Side-chain substitutions in a minibinder against the peptidase HycI

The binder covered a mostly helical surface of the hydrogenase maturation peptidase HycI from an unclassified Candidatus Bathyarchaeota, where exposed hydrophobic side chains lay beside glutamates and other polar residues. Every structure and binding effect described here was predicted by computation, not measured.

Target sequence: MMDSSLELHDQLYAWLKGCQRLVVIGIGNPLRGDDAIGLKVIQKLSRKIPENVRLLECGVIPENYFSKIEEFKPTHVLMIDAAHLNGEAGASRLISIEEIAGTALSTHTLPLSFLAEIIKQNIGADVKLLGIQPESVEFKEGLSPKLQEASRKIADLVMKVIKESFQDTASNEIRAKRFSC

Starting binder, 93 residues: MRARSLRARDELRRAFRDLVRRVREMGIDPDAPDFDALDLDDPEELFAALFRYFRIVFAQMIRQGLDLEPEILRLFRRPFRRLRVYKEALRAQ

Co-folded model of the target and the binder:
């Protein structure tokens, strides 16, 4: 029986199987409490990131980074943002492009589902949202205590999966068939 | 400019004009950039302009209390596709 963090780990790992180049974009508003969660996760990822991974702290207008995303020529784009998951604060889930419209917060002026479609259509990357359930998005700086803890746990999990995924790719050529997602 | 690129540019201009017209027909009349005045030889600026127009239209839809999100998303699909085709045509030159 897997707990929720193990399920997220396995979902991310399966999705990143065969990933050549990854862009991770952090989305959020640092003046709206837990709506800053995507930015905080990105900020915690910065140490020792592989060369084939690019981190973009996009803020509230992620579409302004479209050219920077395209220049990296990613095969995969992971968006990280607050989302309504109907769960406890800090819960997280990997969300397919088809489901983004029903789960992403509408505090941004451009729907993330539209940005994801345009990225897929124009760059050809596979796009998913890592949605994180906020507790409060009131006008204030700083995450709630629950989301501060969640940001650390999620960043550690994402970093772990990134390292596992790019250690298992062609640069090593040592592959035991354990699980193919 | 090669003939393929000229055709793609003409189709892009038509898509922009149709987009502005159809947005207005839906009762949304935002202050929008003049797409005919943009430098059509700079696809990155064209993407930025189209994203900005989308934000303006979407914000105006919300301020007017209109429930037209699916329609707005559908209207913007064609211009973004035509812009991609034009950008690819320019790269092939």

In the starting model, the binder's second helix laid F47, F51, F54 and F58 across the target's F66, L110, P111, F114, L115 and I118. Its third helix added L73, F76 and F80 around the target's F114. Binder residues R55 and K87 formed salt bridges with the target's E63 and E70, respectively. Each trial altered the best design so far, called the incumbent.

Following F54E and F80R in trial 1, the complex was predicted to show greatly impaired binding. Both binder phenylalanines had rested on the target's F114, with F54 also reaching L110 and P111, and F80 reaching I118. No reliable binding arrangement emerged, probably because charged groups are costly to bury against a nonpolar surface.

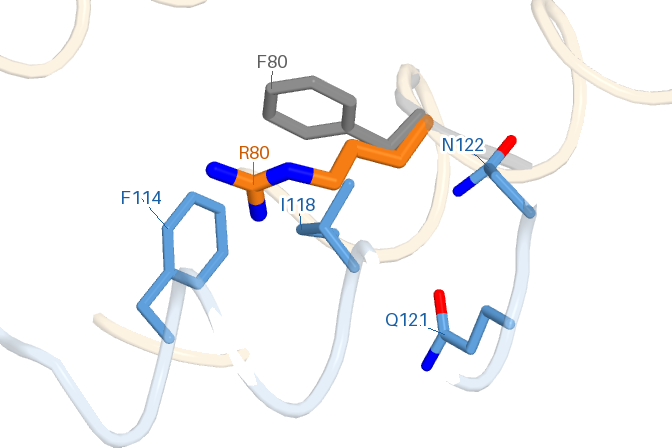
F80R overlaid on the earlier pose near target F114, I118, Q121 and N122, with the old side chain gray, the new one orange and target residues blue. Dashes in these pictures mark polar contacts in a single prediction; the text counts only contacts that most of the models share.

In trial 2, the F58Y, E69M variant was predicted to bind less tightly than the incumbent. Tyrosine kept the binder's contact with the target's P111, and methionine on the third helix settled against that proline, which glutamate had only grazed. The binder's F51 meanwhile traded the target's I118 for F114. These contacts did not explain the decline.

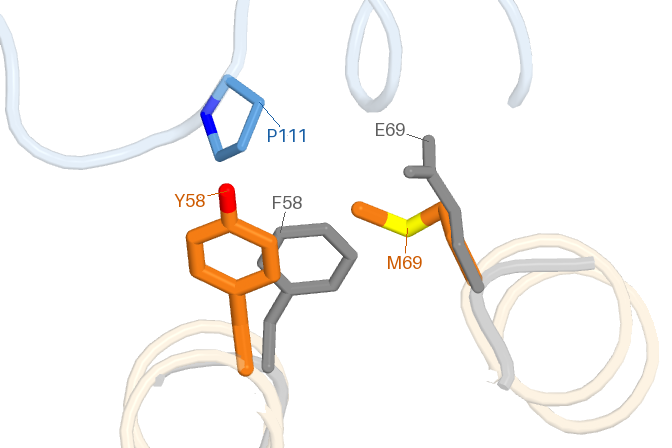
F58Y and E69M beside target P111, with the old binder overlaid on the new pose.

Trial 3 paired F51Q with F58L, and predicted affinity fell sharply. The binder's F51 had spanned the target's E63, F66, L110, L115 and I118, while F58 had met P111. The variant could not be placed with confidence. A polar amide seemed a poor replacement for such an enclosed ring, although the leucine may have contributed.

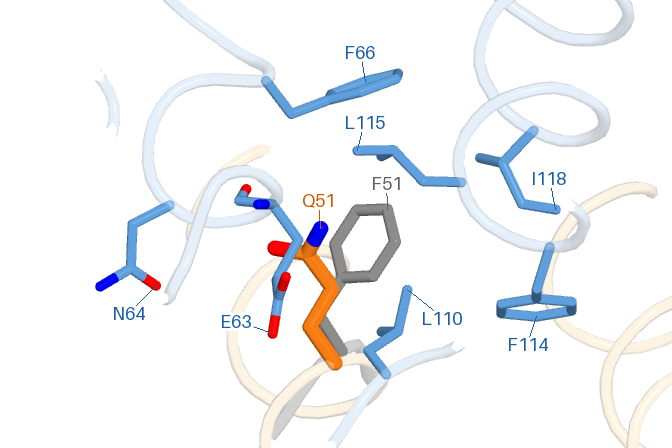
F51Q overlaid on the earlier pose among target E63, F66, L110, L115 and I118.

After F51Y and R55H in trial 4, modelled binding was much weaker, and the binder's position was again uncertain. Tyrosine brought a hydroxyl to a largely nonpolar site. Histidine, shorter than arginine and mostly neutral, was unlikely to preserve the salt bridge to the target's E63. Either could have been responsible.

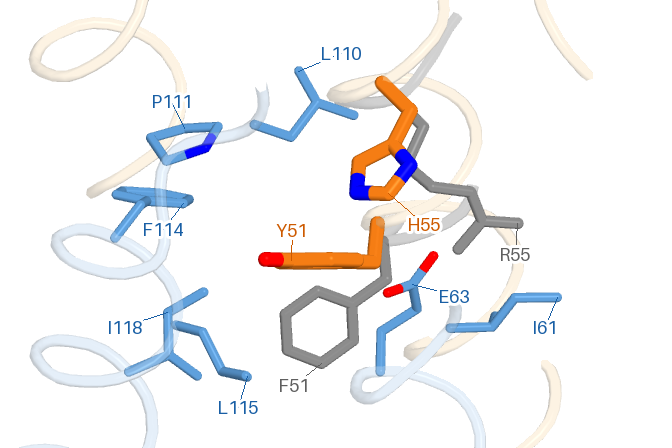
F51Y and R55H near target E63, L110, P111 and L115.

The F54Y, E69L variant of trial 5 was predicted to bind far less tightly than the incumbent. It yielded no dependable pose to inspect. The substitutions added a hydroxyl to the binder ring covering the target's L110, P111 and F114, and removed a charge at the edge of that patch.

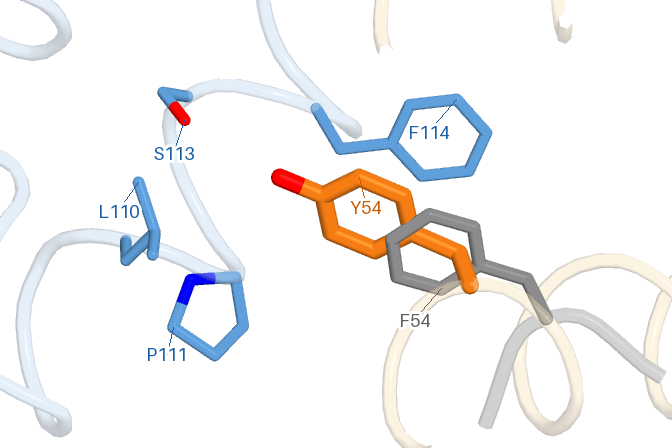
F54Y near target L110, P111, S113 and F114.

With F51L and R84L in trial 6, computed affinity dropped steeply, and no convincing complex formed. Leucine kept binder position 51 hydrophobic but lacked the ring's broad face. At position 84, it could not reproduce arginine's hydrogen bond to the backbone of the target's Q121.

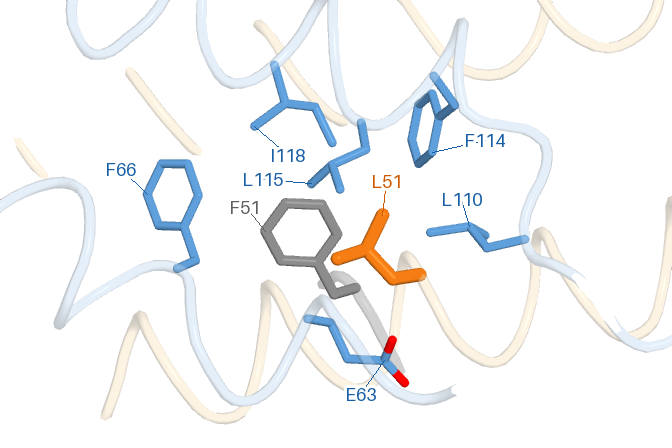
F51L among target E63, F66, L110, L115 and I118.

Following F51V and L73M in trial 7, the complex showed impaired binding in the prediction. Valine retained only the target's E63 from the ring's former partners, and the binder's R55 left the target's L110. Methionine on the third helix kept the target's F114 and extended to S113 and E117. Lost hydrophobic packing at position 51 was the likelier cause.

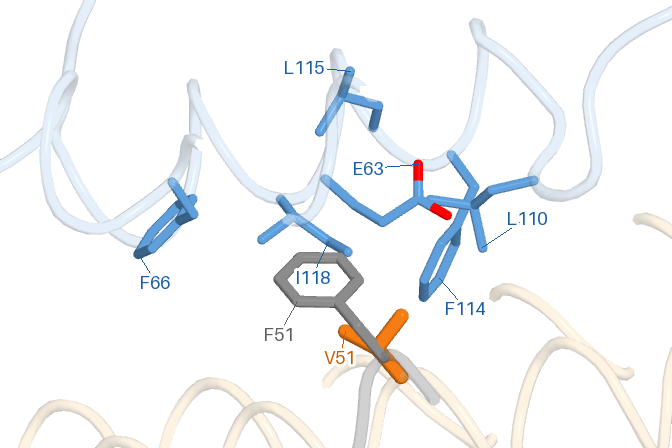
F51V near target E63, F66, L110, L115 and I118.

The F76W, R84S variant in trial 8 was predicted to bind about as tightly as the incumbent, which stayed in place. Tryptophan lay against the target's F114, as phenylalanine had. Serine gave up arginine's contacts with the target's Q121 and N122 but hydrogen-bonded to E70, while the binder's E44 and K87 both bonded to the target's S67. This polar border apparently allowed more than one arrangement.

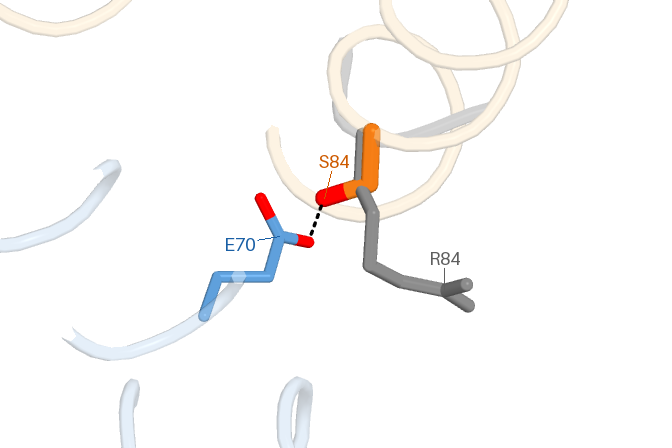
R84S beside target E70, with the old binder overlaid on the new pose.

Trial 9 combined F58H with L73M, and predicted affinity rose. Histidine still rested on the target's P111, and methionine on its F114, so no new partner accounted for the gain. A smaller polar ring may have suited the rim, or the flexible methionine may have fitted the aromatic face better. Both substitutions were carried forward in the new incumbent.

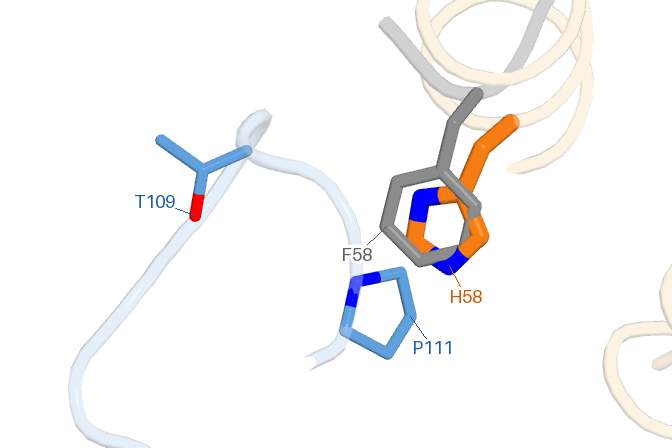
F58H near target T109 and P111.

After E69W and R81K in trial 10, predicted binding was greatly impaired. In this incumbent the binder's E69 leaned on the target's P111, but tryptophan found no lasting partner, and position 81 had none before or after. The binder's F54 also lost P111, while F51 and R55 lost the target's L110. The bulky indole may have disturbed the neighboring packing.

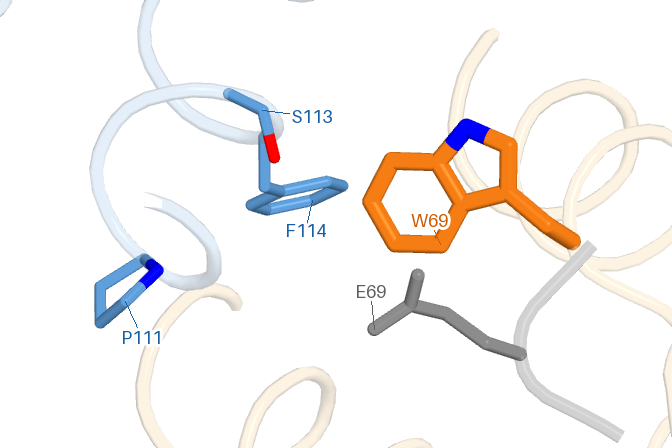
E69W near target P111, S113 and F114.

In trial 11, the E44Q, F51D variant was modelled as binding far less tightly than the incumbent, with no trustworthy pose. The binder's E44 had only brushed the target's S67. Aspartate was the stronger suspect, since it put a negative charge among hydrophobic side chains and close to the target's E63.

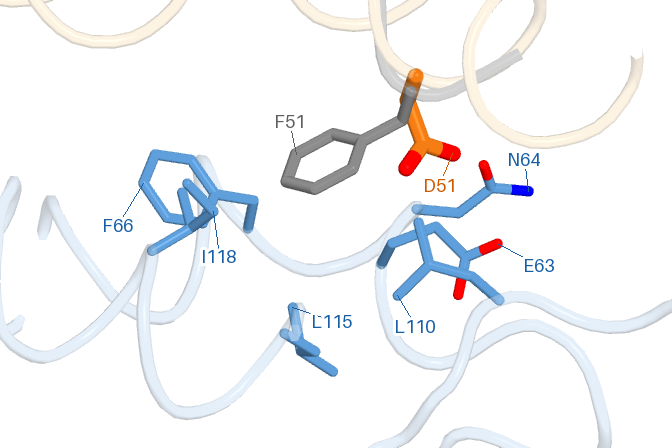
F51D overlaid on the earlier pose near target E63, F66, L110, L115 and I118.

Trial 12 introduced F54V and F80Y, and computed affinity fell a long way. Valine still touched the target's L110, P111 and F114. Tyrosine kept the target's F114 and I118 and added a hydrogen bond to N122. However, the binder shifted, and its F51 left the target's F66 and L110 for F114. A small side chain could evidently reach the same neighbors as a ring, perhaps without filling the space between them.

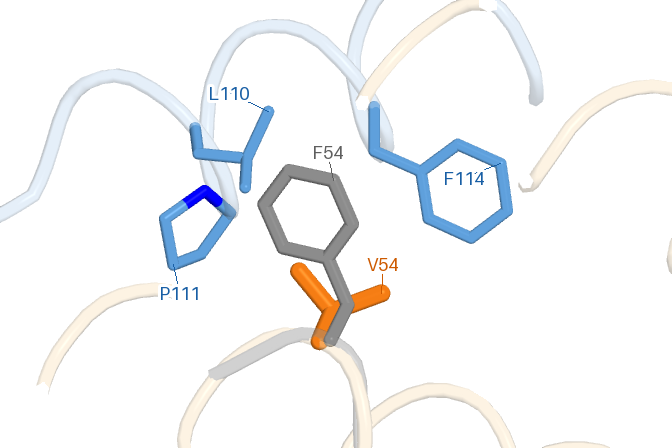
F54V against target L110, P111 and F114, with the old binder overlaid on the new pose.

Following F54Y and E69L in trial 13, now on the newer incumbent, the complex was predicted to show greatly impaired binding. This time a pose emerged. Tyrosine kept the target's L110, P111 and F114, but leucine lost glutamate's contact with P111, and the binder's E88 approached the like-charged target E70. Repulsion or a poorly accommodated hydroxyl might have contributed.

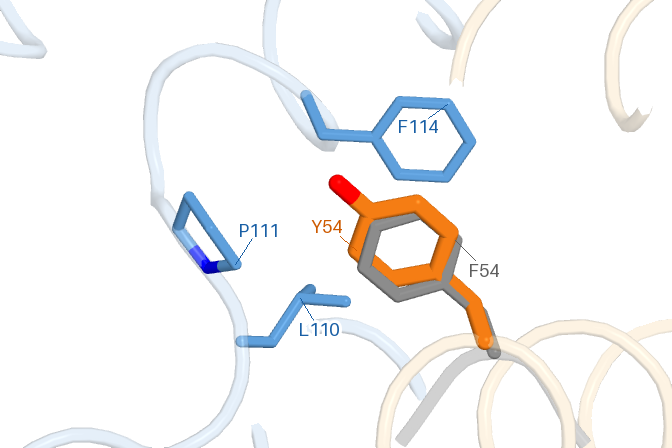
F54Y against target L110, P111 and F114.

The F51H, R84Q variant of trial 14 was expected to bind much less tightly than the incumbent. Its placement was unresolved. The binder's R84 had lain against the target's N122, but serine had been tolerated there alongside F76W. Suspicion therefore fell mainly on histidine, a smaller and more polar ring in the hydrophobic site of F51.

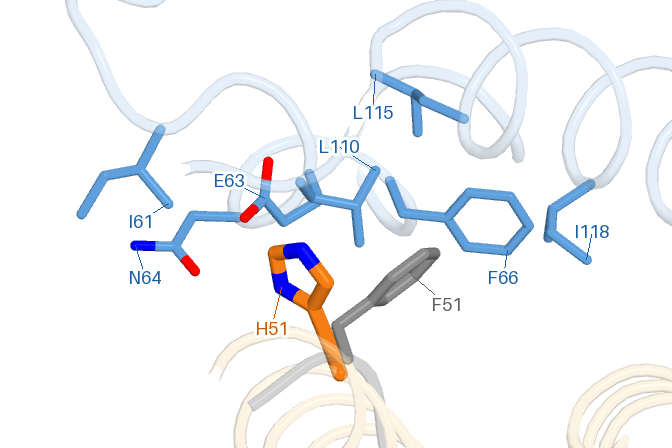
F51H overlaid on the earlier pose near target E63, F66, L110, L115 and I118.

With R81N and R91N in trial 15, predicted affinity stayed about level, and neither substitution was kept. The binder's R91 had been near the target's positively charged K73, but removing that possible repulsion brought no evident benefit. Neither asparagine made a steady contact with the target.

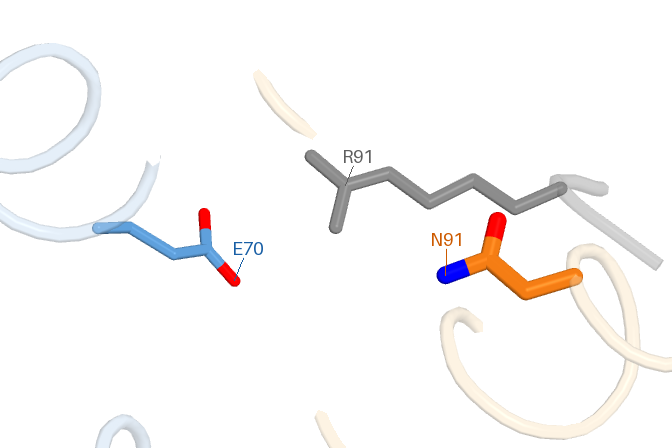
R91N near target E70.

After F47Y and F51Q in trial 16, modelled binding was severely impaired, and no pose was credible. The binder's F47 and F51 had both lain against the target's F66. Making both more polar probably spoiled that hydrophobic contact, though F47Y could not be judged separately.

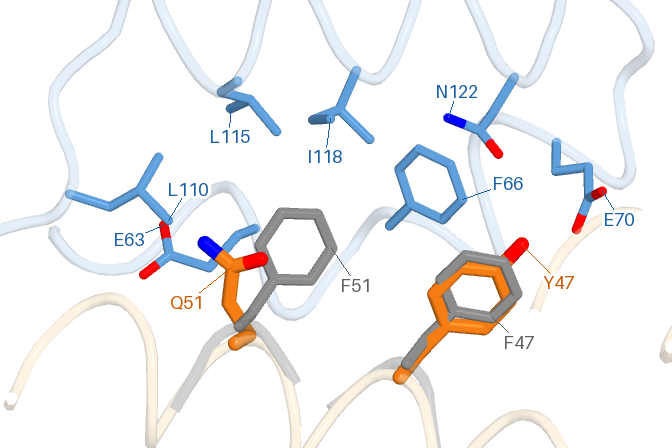
F47Y and F51Q overlaid on the earlier pose near target E63, F66, L115, I118 and N122.

In trial 17, the R17D, F80M variant was predicted to bind more tightly than the incumbent, and replaced it. Position 17, on the binder's first helix, had no steady target contact in either form. Methionine kept the target's F114 and I118. The binder's F47 gained the target's E63 and I118, while its F51 gained P111 and released F66 and L110, and R55 also left L110. A flexible side chain may have let the helices settle differently, but an indirect effect of the charge reversal could not be excluded.

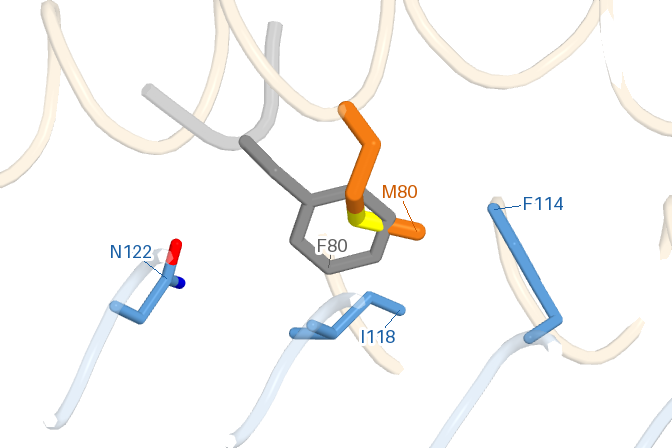
F80M near target F114, I118 and N122.

The best design thus carried R17D, F58H, L73M and F80M. It had a confidently modelled interface and was predicted to bind far better than the starting binder.

Final sequence: MRARSLRARDELRRAFDDLVRRVREMGIDPDAPDFDALDLDDPEELFAALFRYFRIVHAQMIRQGLDLEPEIMRLFRRPMRRLRVYKEALRAQ

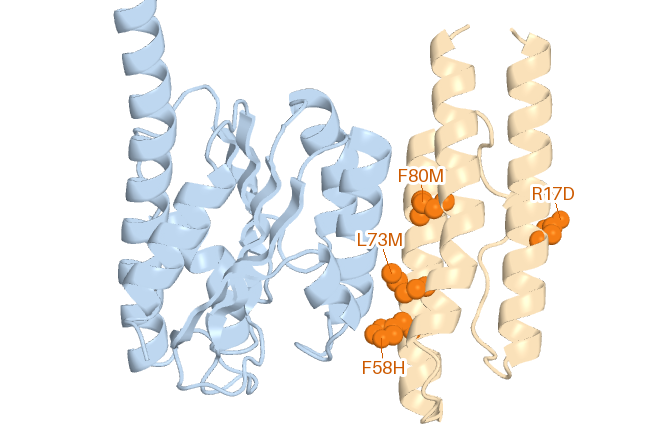
The final complex, with the target pale blue, the binder pale orange and side chains differing from the start as orange spheres.

The predictions favored a hydrophobic center over the target's L110, P111, F114, L115 and I118, covered by phenylalanines at binder positions 51 and 54. Every variant that replaced either ring fared worse, even with tyrosine, although each also carried a second substitution. In the final model, the binder's F47 extended this cover to the target's F66, and M73, F76 and M80 surrounded the target's F114. Methionine at 73 and 80 and histidine at 58 each appeared in an improved pair, with no individual credit established.

At the border, the favored design answered the target's glutamates with positive side chains: binder R55 met E63, R77 met E117, and K87 and R91 met E70. Positions 84 and 91 could nevertheless accept small polar residues, whereas every variant with a hydrophobic replacement for the binder's E69 lost ground. Above all, the predictions argued against shrinking the central rings or bringing charged and polar groups onto the hydrophobic patch.